The target is a YokE-like PH domain-containing protein from Bacillaceae, its residues written without a prefix: MQFIAKQPYVKVVRQVSVLEQKDTEEQRYMYLYEDKIVTRYREFSIEDVMDISYRLTGKKEKGMLYLHTLKGVYAYIIKSSPEQFIDAFKARTHSTIHRN

The starting antibody Fv, with heavy (H:) and light (L:) chains each numbered sequentially: VH: QVQLVESGGGVVRPGRSLRLSCAASGFTFSDHTMNWVRQAPGKGLEWVAYIMADGSYKYYRDSVKGRFTISRDDSKNTLYLQMNSLRTEDTAVYYCARIPGPEDWYYSNLKYMDVWGLGTTVTVSS VL: DIVMTQSPLSLSVTPGEPASISCRSSQSLDDPDSHTQLDWYLQKPGHSPQLLIYLVSNRASGVPDRFSGSGSGTEYTLKISRVEAEDVGVYYCMQGTEFPYTFGQGTKLEIK

All structures and binding outcomes here are computed predictions, not measurements.

The first mutant combines H:Y59->T and H:W105->Q. H:Y59 hydrogen-bonds to target H68 and rests against V73, while H:W105 lies across T57, K62, G63, M64 and I77. Think of the pair as a predicted downgrade to binding. Threonine makes no lasting contact, and glutamine reaches only I77. Lost aromatic packing is the likely cost, though neither replacement is tested alone. The starting design remains the current lead.

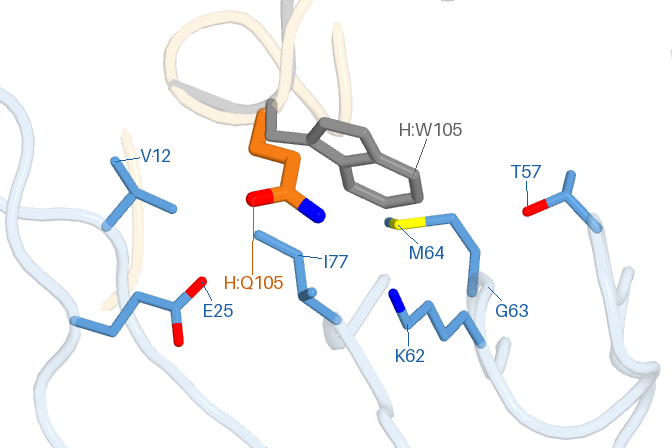
H:W105->Q near target T57, K62, M64 and I77, with the old side chain gray, the new one orange and target residues blue. Only one of the repeated predictions is pictured each time, with dashes for its possible hydrogen bonds; the description keeps to bonds found in a majority of the models.

L:D33->E lengthens a CDR-L1 aspartate that forms a salt bridge with target R28, hydrogen-bonds to Y9 and T39, and touches Y41 and Y76. For this mutant, the predicted strength of binding grows, and it becomes the current lead. Glutamate keeps those polar partners and adds hydrogen bonds to the backbone of R40 and Y41. Its extra reach probably seats the carboxylate better against this target loop.

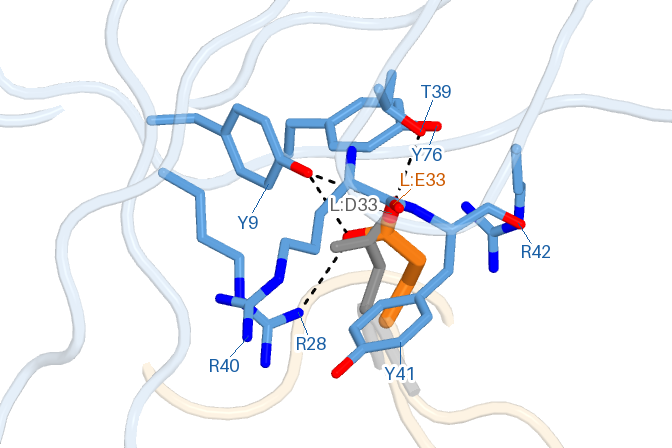
L:D33->E with target Y9, R28 and the loop from T39 to R42.

H:A53->F enlarges a CDR-H2 alanine that only grazes target R55. The mutant is predicted to bind better and is carried forward. The ring lies against R55 and Y66, and H:P102 now meets R55 too. An aromatic face suits both arginine and tyrosine, and plausibly covers strand surface that alanine leaves open.

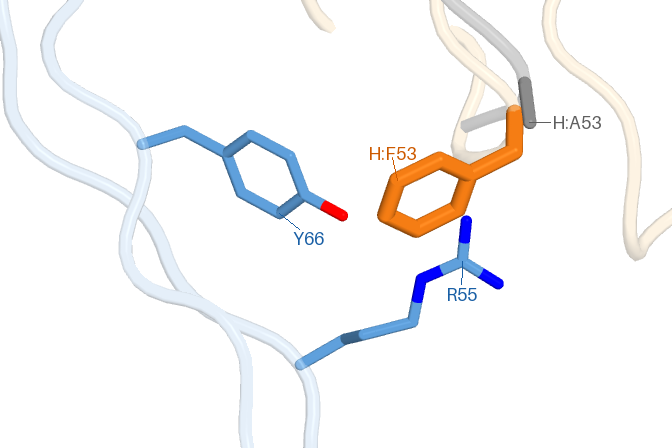
H:A53->F beside target R55 and Y66.

H:Y50->I and H:K111->V both alter contacts with target V73: the tyrosine leans on it, and the lysine hydrogen-bonds to its backbone. Evaluated together, the replacements hurt predicted binding and are dropped. Neither new residue holds a steady contact, so these shorter, branched side chains apparently fall short of the strand. Their separate costs are unknown.

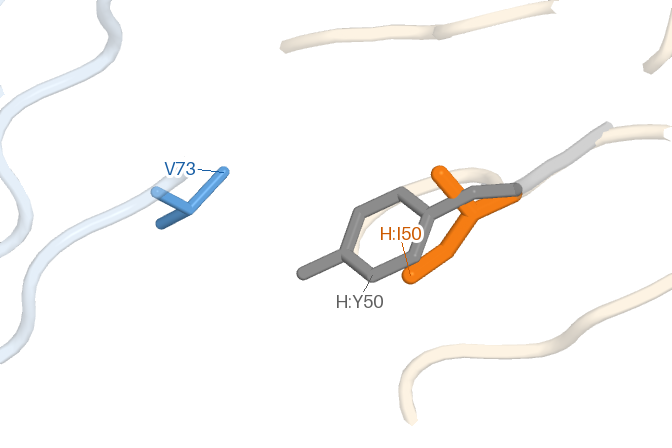
H:Y50->I beside target V73.

H:M52->Y replaces a CDR-H2 methionine nestled against target Y66 and H68. In silico, it should sharply lower affinity, so methionine stays. Tyrosine keeps both neighbors and adds a hydrogen bond to S53, while H:Y59 moves its hydrogen bond from H68 to the T69 backbone. These contacts do not explain so large a loss.

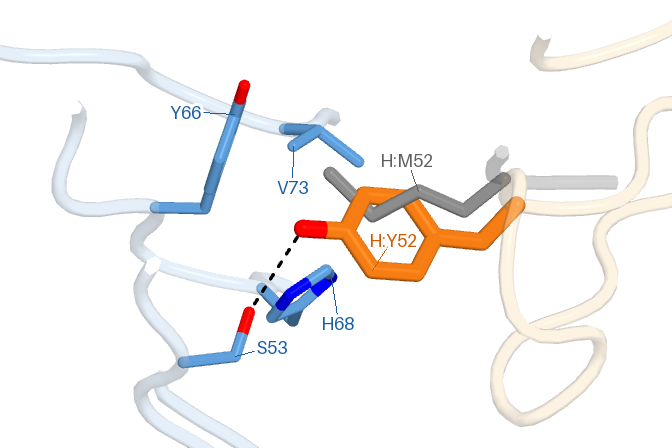
H:M52->Y among target S53, Y66, H68 and V73.

H:P102->Y changes the CDR-H3 proline resting on target R55, and L:D31->Q neutralizes an aspartate paired with R42. Think of this mutant as a large downgrade to modelled binding, with neither replacement kept. Tyrosine meets M64 and hydrogen-bonds to Y66, while glutamine merely brushes R42 and Y74. L:E33 also loses its bonds to the R40 and Y41 backbone. The missing salt bridge, the loss of proline's rigidity, or both could be responsible.

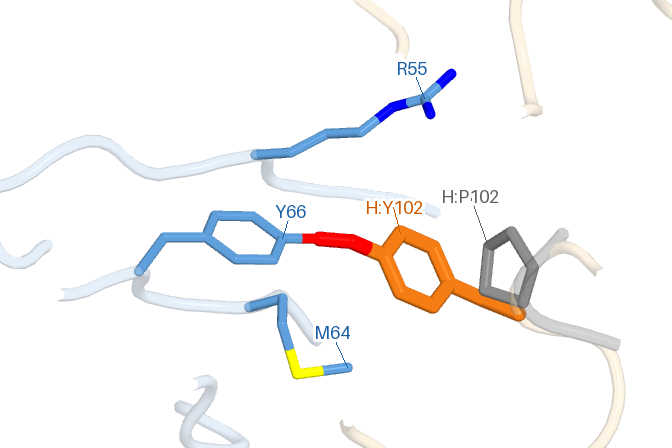
H:P102->Y with target R55, M64 and Y66.

H:D104->E extends a CDR-H3 acid that pairs with target R14 but sits near the like-charged D23. Here the computed strength of binding persists at about the same level, and the current lead keeps aspartate. Glutamate holds the salt bridge and avoids D23, suggesting that the repulsion costs little.

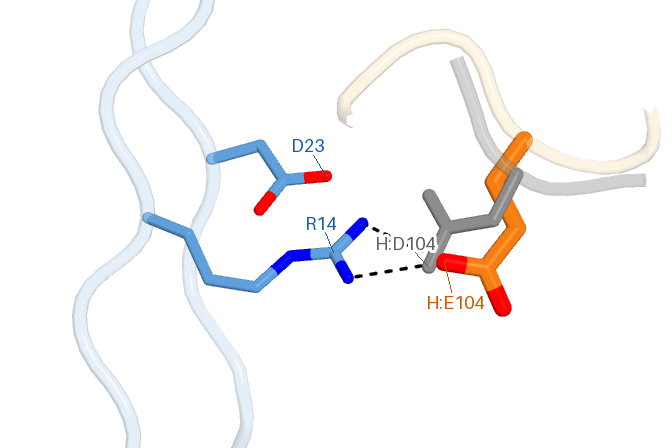
H:D104->E near target R14 and D23.

H:Y57->F removes the hydroxyl from a CDR-H2 tyrosine that hydrogen-bonds to target D51 and lies against S53 and H68. The mutant is expected to bind worse and is set aside. Phenylalanine still touches H68 but leaves D51 and S53 for M50. The hydroxyl probably anchors the ring by bonding to the acid.

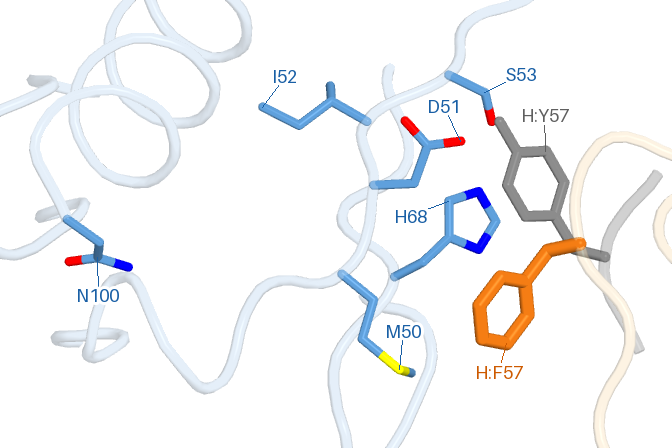
H:Y57->F with target M50, D51, S53 and H68.

L:E33->M puts an uncharged side chain of similar length where glutamate engages target R28, Y9 and the loop from T39 to R42. On evaluation, it badly hurts predicted binding, and glutamate stays. The mutant cannot be placed on the target with confidence, so its contacts are unknown. Presumably length is no substitute for a carboxylate's charge and hydrogen bonds.

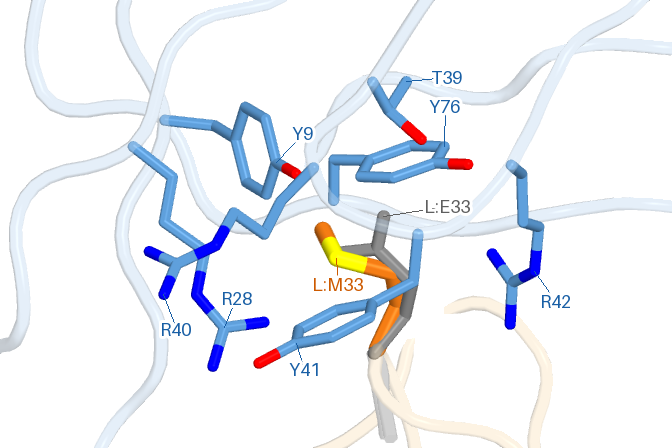
L:E33->M laid onto the earlier design's pose, with target Y9, R28, T39, Y41 and R42.

H:M52->F comes with H:S108->E, the methionine touching target Y66 and H68 and the CDR-H3 serine touching M64 and I77. In silico, the pair should raise affinity, and both join the current lead. Each new residue keeps its predecessor's neighbors, and glutamate adds a salt bridge to K11. That bridge may drive the gain, but neither replacement is isolated. H:Y59 again switches to the T69 backbone, so that switch alone is unlikely to explain the loss with H:M52->Y. A poorly accommodated hydroxyl is one possibility.

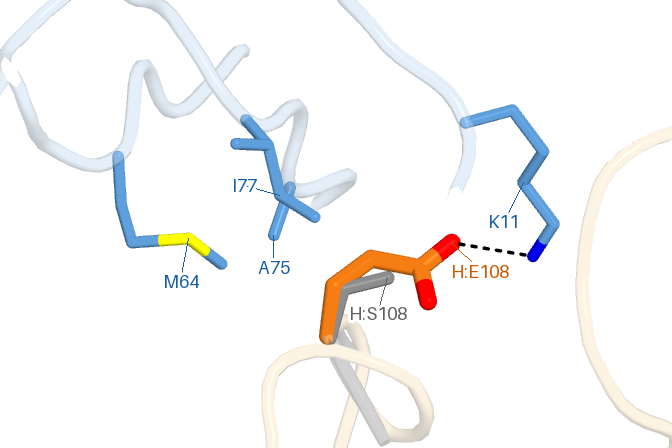
H:S108->E with target K11, M64, A75 and I77.

H:G101->E and H:D104->N change a glycine with no stable target contact and the aspartate paired with R14. Think of them as neutral for predicted binding; neither is adopted. Glutamate only skims R55, and asparagine loses hold of the target. The R14 salt bridge seems dispensable, unless the replacements offset each other.

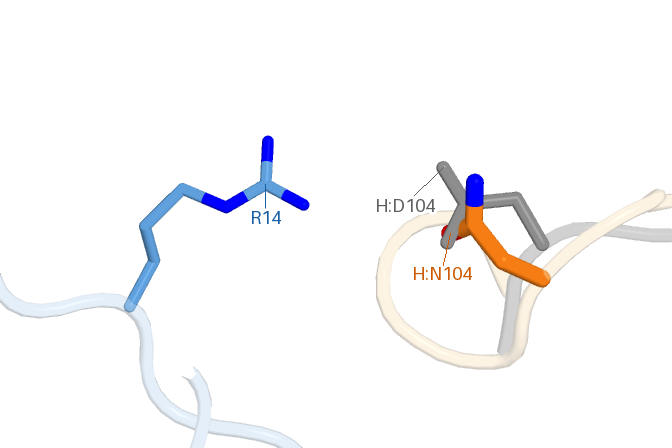
H:D104->N beside target R14.

L:E33->Y replaces the glutamate that now bridges both target R28 and R42 while hydrogen-bonding to Y9 and T39. For this mutant, the predicted strength of binding shrinks greatly, leaving the current lead in place. Tyrosine lies along R40, Y41 and R42 and bonds to that loop's backbone, but the salt bridges and the Y9 and T39 bonds vanish. As with methionine, a neutral side chain appears ill suited to this arginine-rich site.

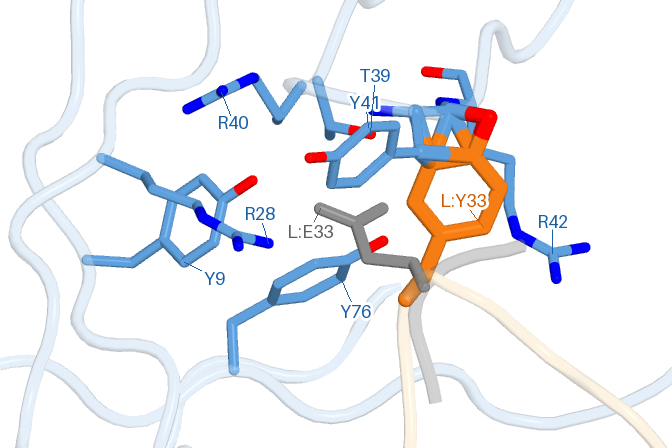
L:E33->Y among target Y9, R28, R40, Y41 and R42.

H:Y106->L and H:N109->G shrink a tyrosine lying on target V12 and R14 and an asparagine bonded to the A75 backbone. The mutant is predicted to bind about equally and is not carried forward. Leucine retains only R14, glycine hardly reaches A75, and H:D104 loses its salt bridge. New packing elsewhere, including H:F52 on V73 and H:E103 on Y66, may compensate.

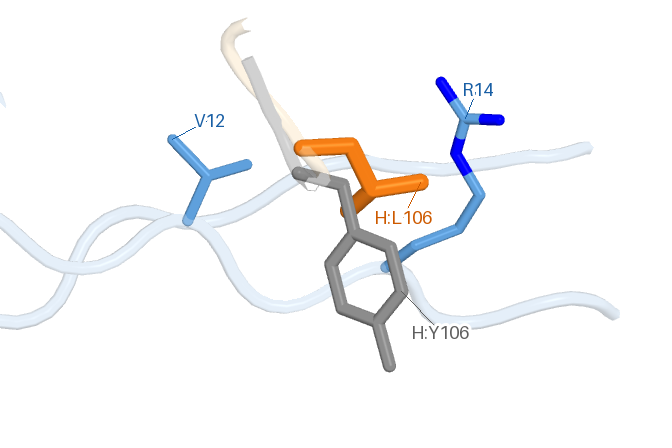
H:Y106->L beside target V12 and R14.

H:Y106->I changes only that tyrosine over target V12 and R14. Evaluated alone, it hurts modelled binding, so tyrosine stays. Isoleucine touches both residues, but H:W105 leaves I77 and L:E98 loses a salt bridge to K71. Since leucine is tolerated alongside H:N109->G, branching next to the backbone may matter more here than losing the ring.

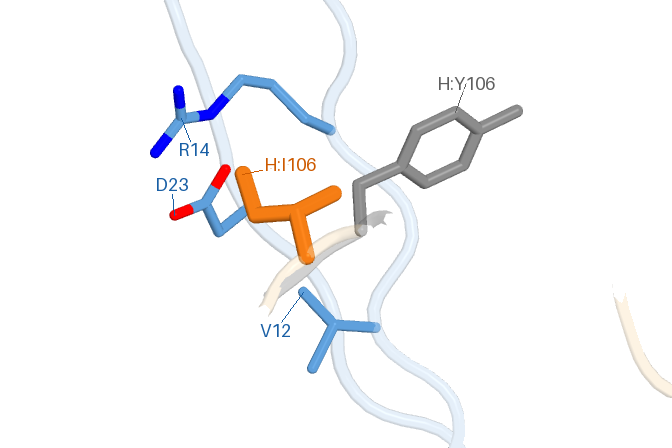
H:Y106->I with target V12, R14 and D23.

H:Y59->Q replaces a tyrosine that now sits against target M50 and V73 and bonds to the T69 backbone. In silico, it should greatly lower affinity, and it is dropped. Glutamine just brushes L70, while H:Y57 takes over the vacated contacts and abandons D51 and S53. H:Y57 shifts similarly in the mutant containing H:Y59->T, suggesting that the ring of H:Y59 also keeps its neighbor in place.

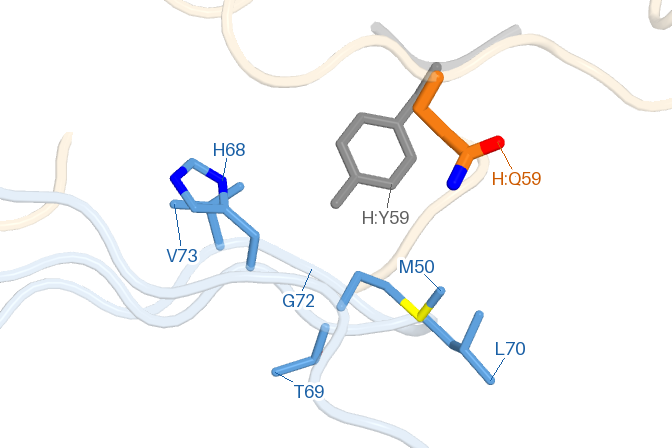
H:Y59->Q with target M50, T69, L70 and V73.

L:S34->D adds an acid where serine lightly touches target K11 and R42. Think of it as a predicted downgrade to binding, so serine remains. Aspartate is just as loosely engaged and forms no salt bridge, while L:E33 loses its packing against Y9. Unpaired charge close to L:D31 and L:E33 may unsettle the loop.

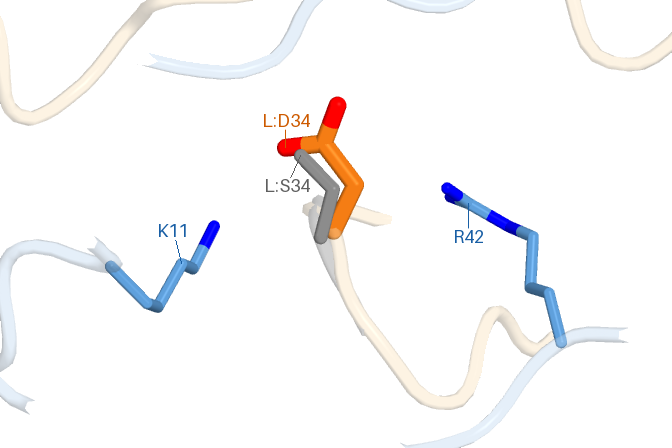
L:S34->D near target K11 and R42.

The best design overall carries L:D33->E, H:A53->F, H:M52->F and H:S108->E, and is predicted to bind far better than the start: VH: QVQLVESGGGVVRPGRSLRLSCAASGFTFSDHTMNWVRQAPGKGLEWVAYIFFDGSYKYYRDSVKGRFTISRDDSKNTLYLQMNSLRTEDTAVYYCARIPGPEDWYYENLKYMDVWGLGTTVTVSS VL: DIVMTQSPLSLSVTPGEPASISCRSSQSLDDPESHTQLDWYLQKPGHSPQLLIYLVSNRASGVPDRFSGSGSGTEYTLKISRVEAEDVGVYYCMQGTEFPYTFGQGTKLEIK

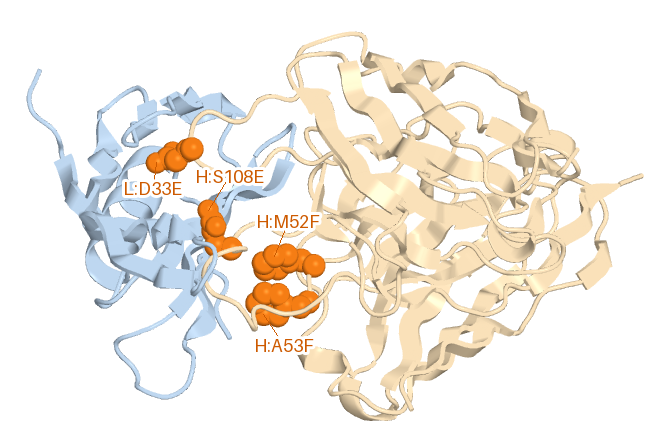
The whole final complex, with the target pale blue, the binder pale orange and side chains that differ from the start as orange spheres.

The predictions favor a binder that brings aromatic rings to this target's strands and well-placed acids to its basic residues. In CDR-H2, they favor H:F53 against R55 and Y66, H:Y57 with its hydroxyl on D51, and H:Y59 over M50 and V73. The clearest charge preference is for L:E33, reaching R28, R42, Y9 and T39. H:F52 against Y66 and H68 and H:E108 at K11 are favored as a pair. Paired replacements likewise support keeping H:Y50, H:P102, H:W105, H:K111 and L:D31, without establishing their individual worth, while H:D104 looks more tolerant.

The predictions disfavor neutral replacements for L:E33, smaller polar ones for H:Y59, tyrosine at H:52, isoleucine at H:106 and aspartate at L:34. An added hydrogen bond, or an acid merely near a positive charge, is not enough to ensure better modelled binding.